# Shaping a minibinder against an NADPH-dependent FMN reductase

The starting design is a helical, 66-residue minibinder that sits mainly against surface loops of an NADPH-dependent FMN reductase. All structures and binding effects here are computed predictions, not experimental findings.

Target: MKIGIIIHSHSGNTLSVAQKIKDRLAAAGHSVNLEQVTAVNGDPKEARNVQLKDIPDTSKYDLLIFGAPVWAFSLSPVMKLYLSQLPSMQGKKIGCFVTQQLRFRFMGGNNAISQMKKACQSKGGSIYETGIVNWSHKQREARIEEVVQKLGEV

Starting design: ESDREKMVKFIIKIARESGLDEAAEKIEKIYEKLKENDSERLFNEAIEVLMEAADDDPELRKLFFS

A model of the two together, with the target as the first chain:
Amino acid sequence: MKIGIIIHSHSGNTLSVAQKIKDRLAAAGHSVNLEQVTAVNGDPKEARNVQLKDIPDTSKYDLLIFGAPVWAFSLSPVMKLYLSQLPSMQGKKIGCFVTQQLRFRFMGGNNAISQMKKACQSKGGSIYETGIVNWSHKQREARIEEVVQKLGEV
Amino acid sequence: ESDREKMVKFIIKIARESGLDEAAEKIEKIYEKLKENDSERLFNEAIEVLMEAADDDPELRKLFFS
């Protein structure tokens, strides 16, 4: 299966989770690419005026996994803009995950994952799994492994 | 109590603990309206107040933009 993992990552947290998902899916025999969405100015202060720079193409993938950080209690504006300009996802299986610095899911993670799901579903994507990683959690590595396993079961 | 109400209450606590009392007061007024009419618009307004107040606070920026 051709799988695309497409993320926005600012501090490296989202990227590190995405790499683990890639490694698990590749070990299972899938063709997996990890790509990054970037903005012309990646500074969070410019979050109101996002302009995309690297814009990965989704058309070549059978299954897509999107990942992004929670910024200001919401989905990253970079990922929001990216998803909004994508073509139809009809017939594609979609996984979603977010990383947040804050401890509890109600502090942005639930909102961000809901926004990501809705963006994908509005374009016809079928959500097979989601995950939220709390980076300040004492058992962060166990939480990451749980999310990696869930998203890696395609 | 909705998830938006819980999140705005938490935001008020963060603002107070961070010495952002003016922002906290603004968010408290929004929270009272949110309790009467739970809306995404009011929630987004509360978030904007916090983000503007936290713009020059490195500790809060690290928490919110990682």

Binder helices 1, 3 and 4 surround the target's Phe73 with nonpolar side chains. The binder's Phe64 forms a backbone hydrogen bond with target Ala72, while its Glu48 and Arg61 form salt bridges with target Arg48 and Asp43, respectively. Each trial modifies the best design so far, called the reference, and is compared with it.

## 1. E52F+D55H+F65V

Binder Glu52 grazes target Arg48, Asp55 rests against target Lys45, and Phe65 contacts target Pro44, Trp71 and Ala72. The variant is predicted to bind worse and is dropped. No reliable pose emerges. Valine may cover too little of the aromatic site, but its effect is not isolated.

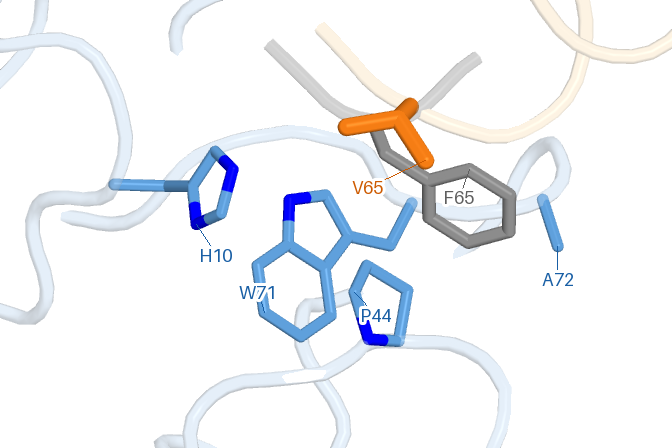
F65V, with the old side chain gray, the new one orange, and target His10, Pro44, Trp71 and Ala72 blue. The close-ups each come from a single predicted structure, whose polar contacts are dashed; the description keeps to bonds found in a majority of the models.

## 2. I47V+E48A+M51Y

In binder helix 3, Ile47 touches target Phe73, Glu48 pairs with target Arg48, and Met51 meets target Ala72. The combination is predicted to be strongly beneficial and becomes the reference.

Tyr51 spans the target's Pro44, Ala47, Arg48 and Ala72, while the two shortened side chains make only glancing contact. Binder Phe43 now reaches target Phe73. Broader packing plausibly outweighs the lost salt bridge, although no single change can take the credit.

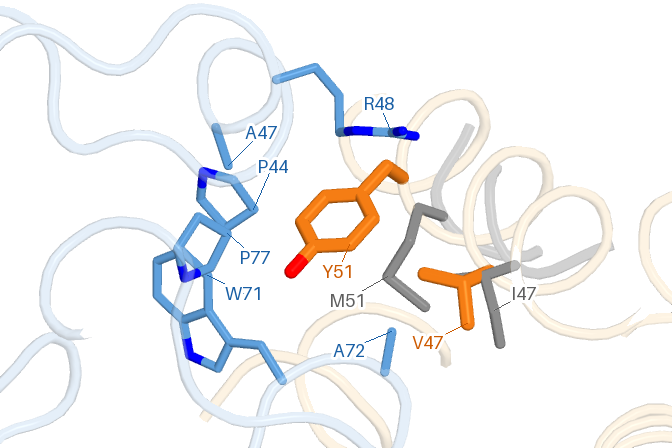
M51Y and I47V near target Pro44, Ala47, Arg48 and Ala72, with the old binder overlaid on the new pose.

## 3. F43Y+L63N+F64Y

Binder Phe43 and Phe64 both contact target Phe73, and Leu63 joins Phe64 against target Leu102. These changes are predicted to destabilize the complex greatly, so the reference stands. The binder shifts, with Tyr43 hydrogen-bonding to the backbone of target Trp71 and leaving Phe73. Added polarity probably suits this greasy patch poorly.

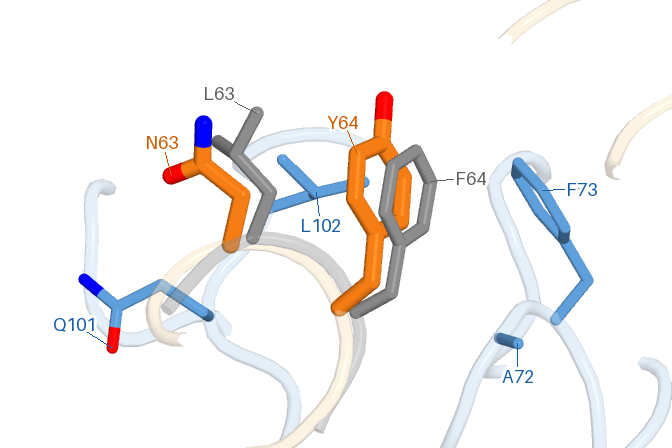
F64Y and L63N beside target Ala72, Phe73, Gln101 and Leu102.

## 4. F43V

Binder Phe43, lying against target Phe73, now changes alone. Valine is predicted to be highly deleterious and is discarded. The variant cannot be placed with confidence; a short, branched side chain presumably cannot replace the contact between two rings.

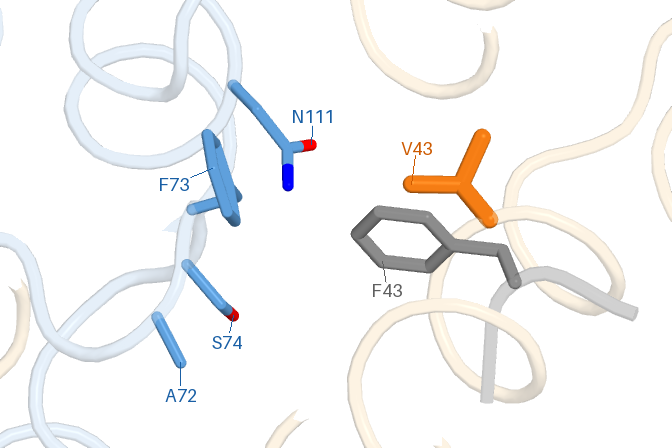
F43V with target Ala72, Phe73, Ser74 and Asn111.

## 5. M7Q

Met7, in binder helix 1, touches target Phe73 and Asn111. The change is predicted to be neutral, and methionine stays. Glutamine still meets Phe73 and adds packing and a hydrogen bond to the backbone of target Phe106. These gains may merely repay the cost of taking an amide out of water.

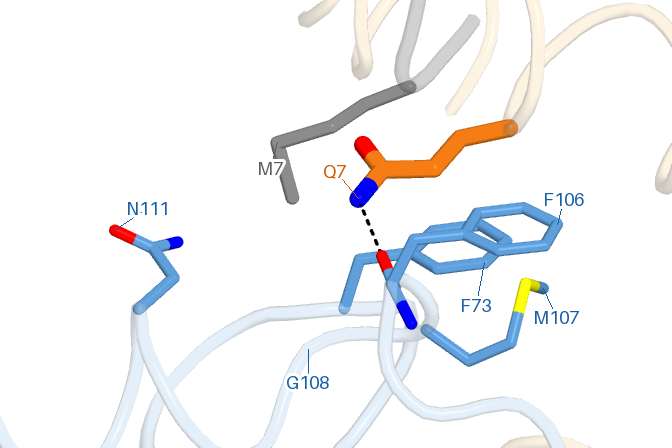
M7Q among target Phe73, Phe106, Met107 and Asn111.

## 6. S66N

The binder's terminal Ser66 hydrogen-bonds through its backbone to target Ser11. Predicted binding is about the same, leaving the reference in place. Asparagine bonds to target Ser11 and Gln101, but binder Phe65 loses a backbone hydrogen bond to target Trp71, so gains and losses may cancel.

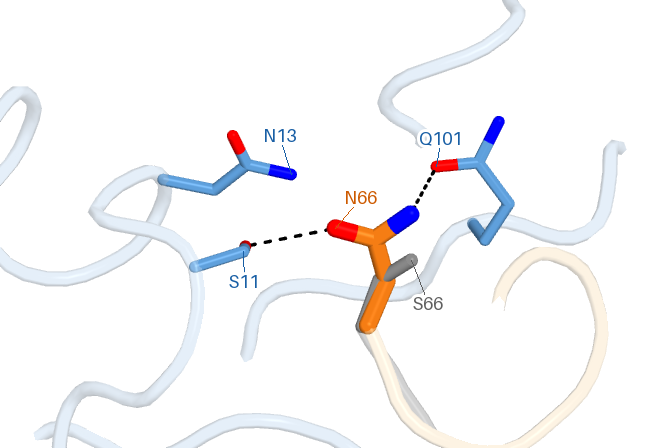
S66N with target Ser11, Asn13 and Gln101.

## 7. L50F

Leu50, in binder helix 3, sits against target Ala72. With phenylalanine the design is predicted to bind far worse, and leucine is retained. There is no dependable pose to inspect, but the larger, rigid ring may crowd the target loop or the binder's own core.

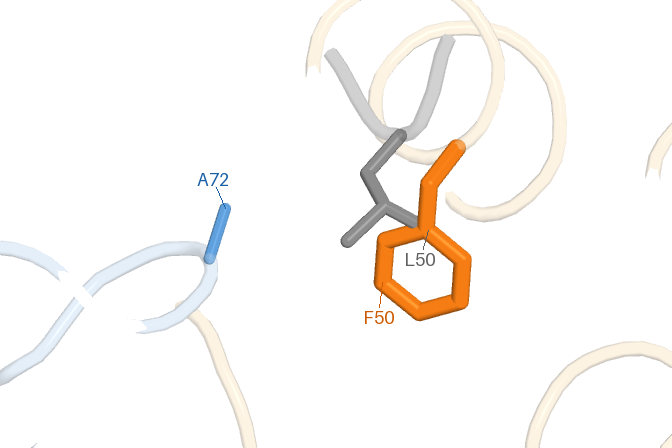
L50F near target Ala72, with the variant overlaid on the earlier design's pose.

## 8. I11K

Binder Ile11 contacts target Phe73 from helix 1. Lysine is predicted to be strongly deleterious and is not kept. It hydrogen-bonds to target Ser74 and the Ala72 backbone, but the binder moves, and its Met7 and Phe43 also leave Phe73. Accommodating the charge seems to break up the nonpolar cluster.

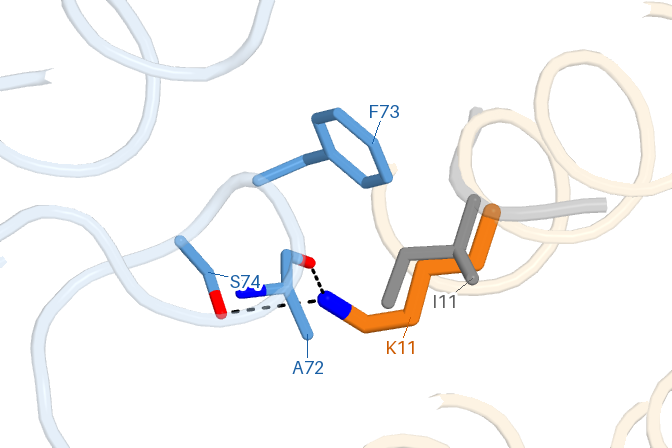
I11K near target Ala72, Phe73 and Ser74, with the old binder overlaid on the new pose.

## 9. F10T+L63Y+F65I

Binder Phe10 covers target Phe73, Phe106 and Met107; Leu63 meets target Leu102; and Phe65 lies against target Pro44, Trp71 and Ala72. Predicted binding falls sharply, and the set is rejected. No trustworthy pose results. Removing two interface rings is a plausible cause, though the three effects cannot be separated.

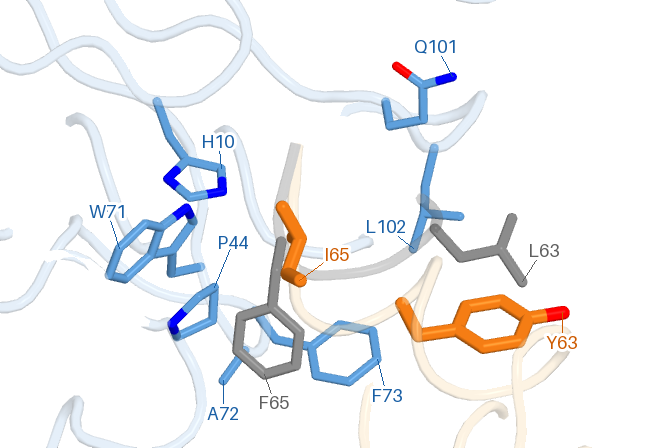
F65I and L63Y with target Pro44, Trp71, Ala72 and Leu102.

## 10. K62R

Lys62, in binder helix 4, leans on target Gln101. Arginine is predicted to be beneficial and enters the reference. It preserves the positive charge yet only brushes Gln101, so the contacts do not explain the gain.

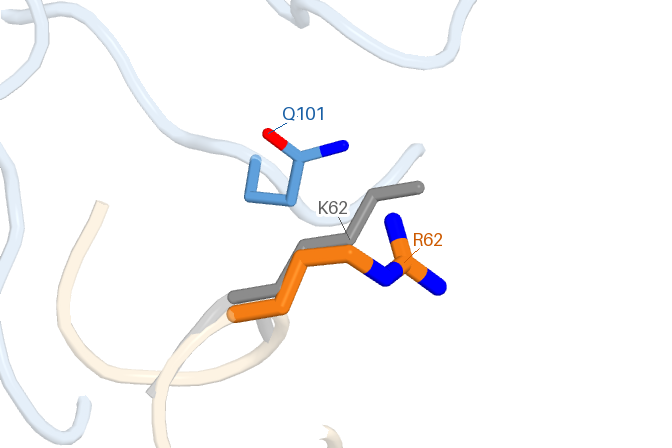
K62R beside target Gln101.

## 11. S66N

With Arg62 in place, binder Ser66 still bonds through its backbone to target Ser11. This time the variant is predicted to bind worse, and serine stays. Asn66 hydrogen-bonds to target Ser11, Asn13, Gln101 and Trp71, while binder Ile14 loses target Phe73. Polar contacts that compete with water may not compensate for lost packing.

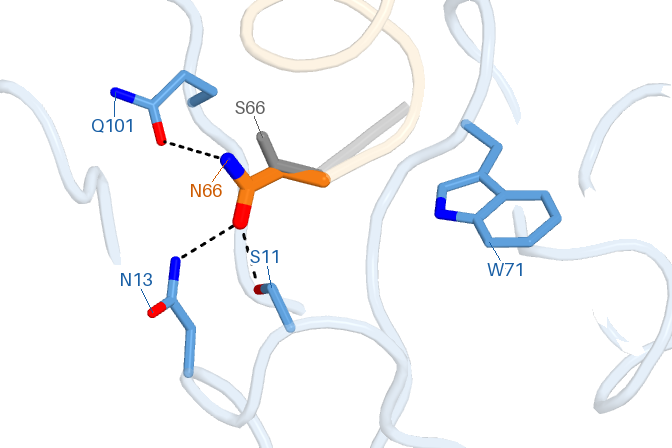
S66N with target Ser11, Asn13, Trp71 and Gln101.

## 12. I14A+L50F+F64M

Binder Ile14 touches target Phe73, Leu102 and Met107, Phe64 shares the first two, and Leu50 meets target Ala72. The changes are predicted to destabilize the complex severely and are dropped. The pose is uncertain. L50F was already damaging alone in the predictions, so any further cost of the other two is unknown.

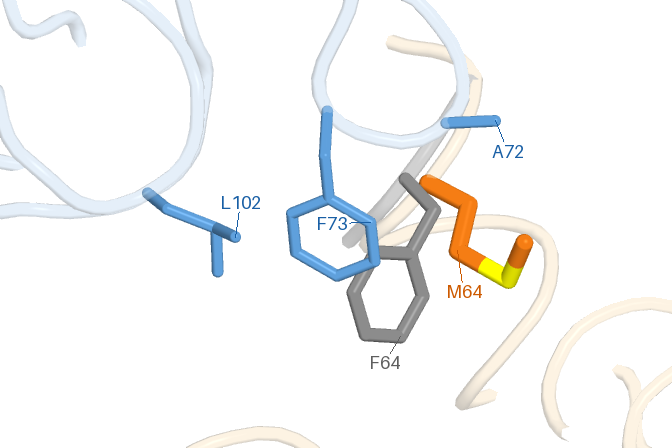
F64M beside target Ala72, Phe73 and Leu102.

## 13. R4N+I14V+F65Y

Binder Arg4 hydrogen-bonds to target Asn111, Ile14 sits in the cluster around target Phe73, and Phe65 contacts target Pro44, Trp71 and Ala72. This variant is predicted to bind much worse and is set aside. It yields no convincing pose. Shorter reach from helix 1 or an awkwardly placed tyrosine hydroxyl could each contribute.

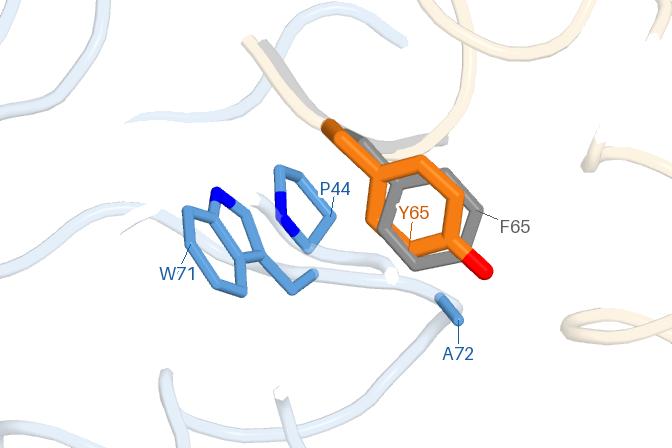
F65Y with target Pro44, Trp71 and Ala72.

## 14. K6L

Binder Lys6 makes no consistent target contact in the reference. Leucine is predicted to stabilize the complex and is carried forward. It also lacks a steady partner, so contacts offer no explanation. Leucine favors helices and might act indirectly by steadying helix 1.

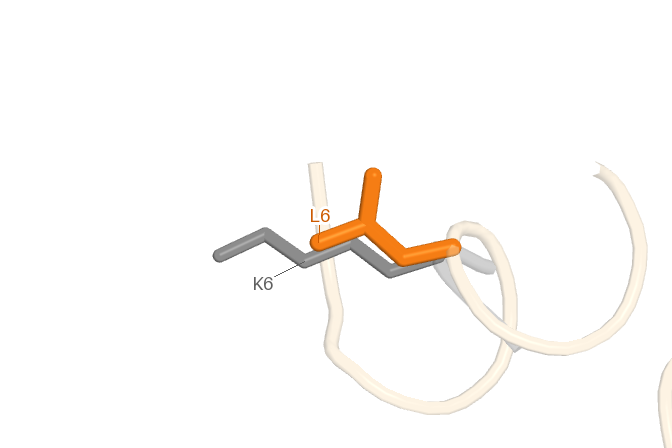
K6L, with no target residue near enough to draw.

## 15. M7Q

Binder Met7, now next to Leu6, still touches target Phe73 and Asn111. Here glutamine is predicted to be deleterious, and the reference holds. It again bonds to the backbone of target Phe106, but binder Phe10 and Ile14 both lose Phe73. Despite new contacts elsewhere, this rearrangement may explain why a previously neutral change now carries a cost.

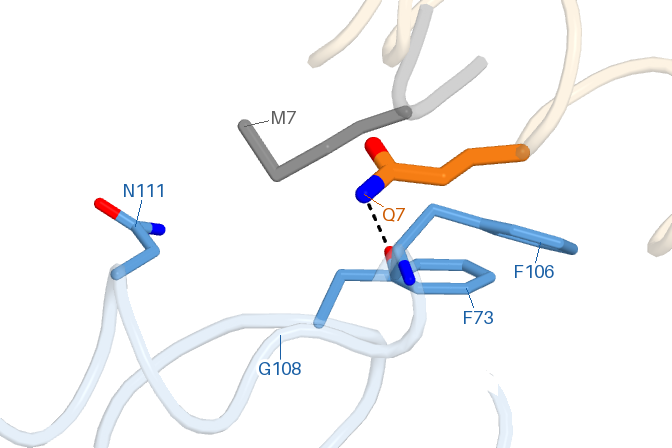
M7Q among target Phe73, Phe106, Gly108 and Asn111.

## 16. S66N

In the reference carrying Leu6 and Arg62, binder Ser66 retains its backbone bond to target Ser11. The variant is predicted to bind far worse and is discarded. Asn66 finds the same four hydrogen-bond partners as in trial 11, but helix 1 repacks, and binder Phe10 loses target Phe73 and Phe106 while gaining Leu102. The cost of S66N appears to depend on what moves elsewhere.

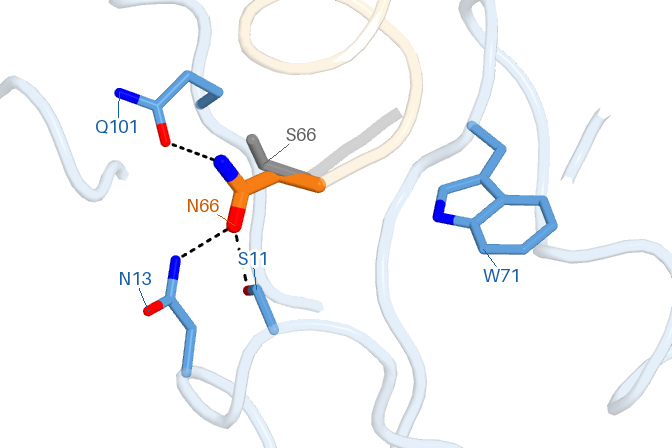
S66N near target Ser11, Asn13, Trp71 and Gln101.

## The final design

The best design carries K6L+I47V+E48A+M51Y+K62R. It is predicted to bind far better than the start, with a confidently modelled interface.

Final sequence: ESDRELMVKFIIKIARESGLDEAAEKIEKIYEKLKENDSERLFNEAVAVLYEAADDDPELRRLFFS

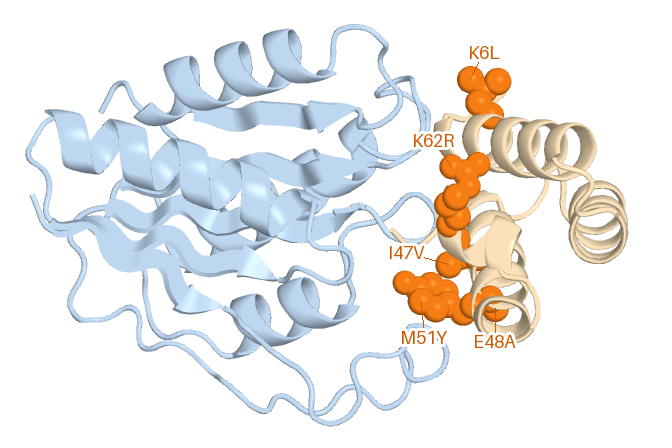
The final complex, with the target pale blue, the binder pale orange, and side chains that differ from the start as orange spheres.

## What this target wants

The predictions favor a nonpolar enclosure for target Phe73, built from binder Met7, Phe10, Ile11, Ile14, Phe43 and Phe64. Single changes most clearly support a ring at binder position 43, an uncharged hydrophobe at 11, and leucine over phenylalanine at 50, facing target Ala72.

Binder Tyr51 and Phe65 cover target Pro44 and Trp71, with small residues at binder positions 47 and 48, although this evidence comes from combined changes. Backbone hydrogen bonds from binder residues 64 to 66 and the Arg61 salt bridge to target Asp43 accompany the packing. Binder Leu6 and Arg62 are favored for unclear reasons.

The predictions argue against shrinking the interface rings, adding charge or polarity around target Phe73, and placing asparagine at binder position 66. Extra hydrogen bonds bring no predicted gain when that enclosure loosens.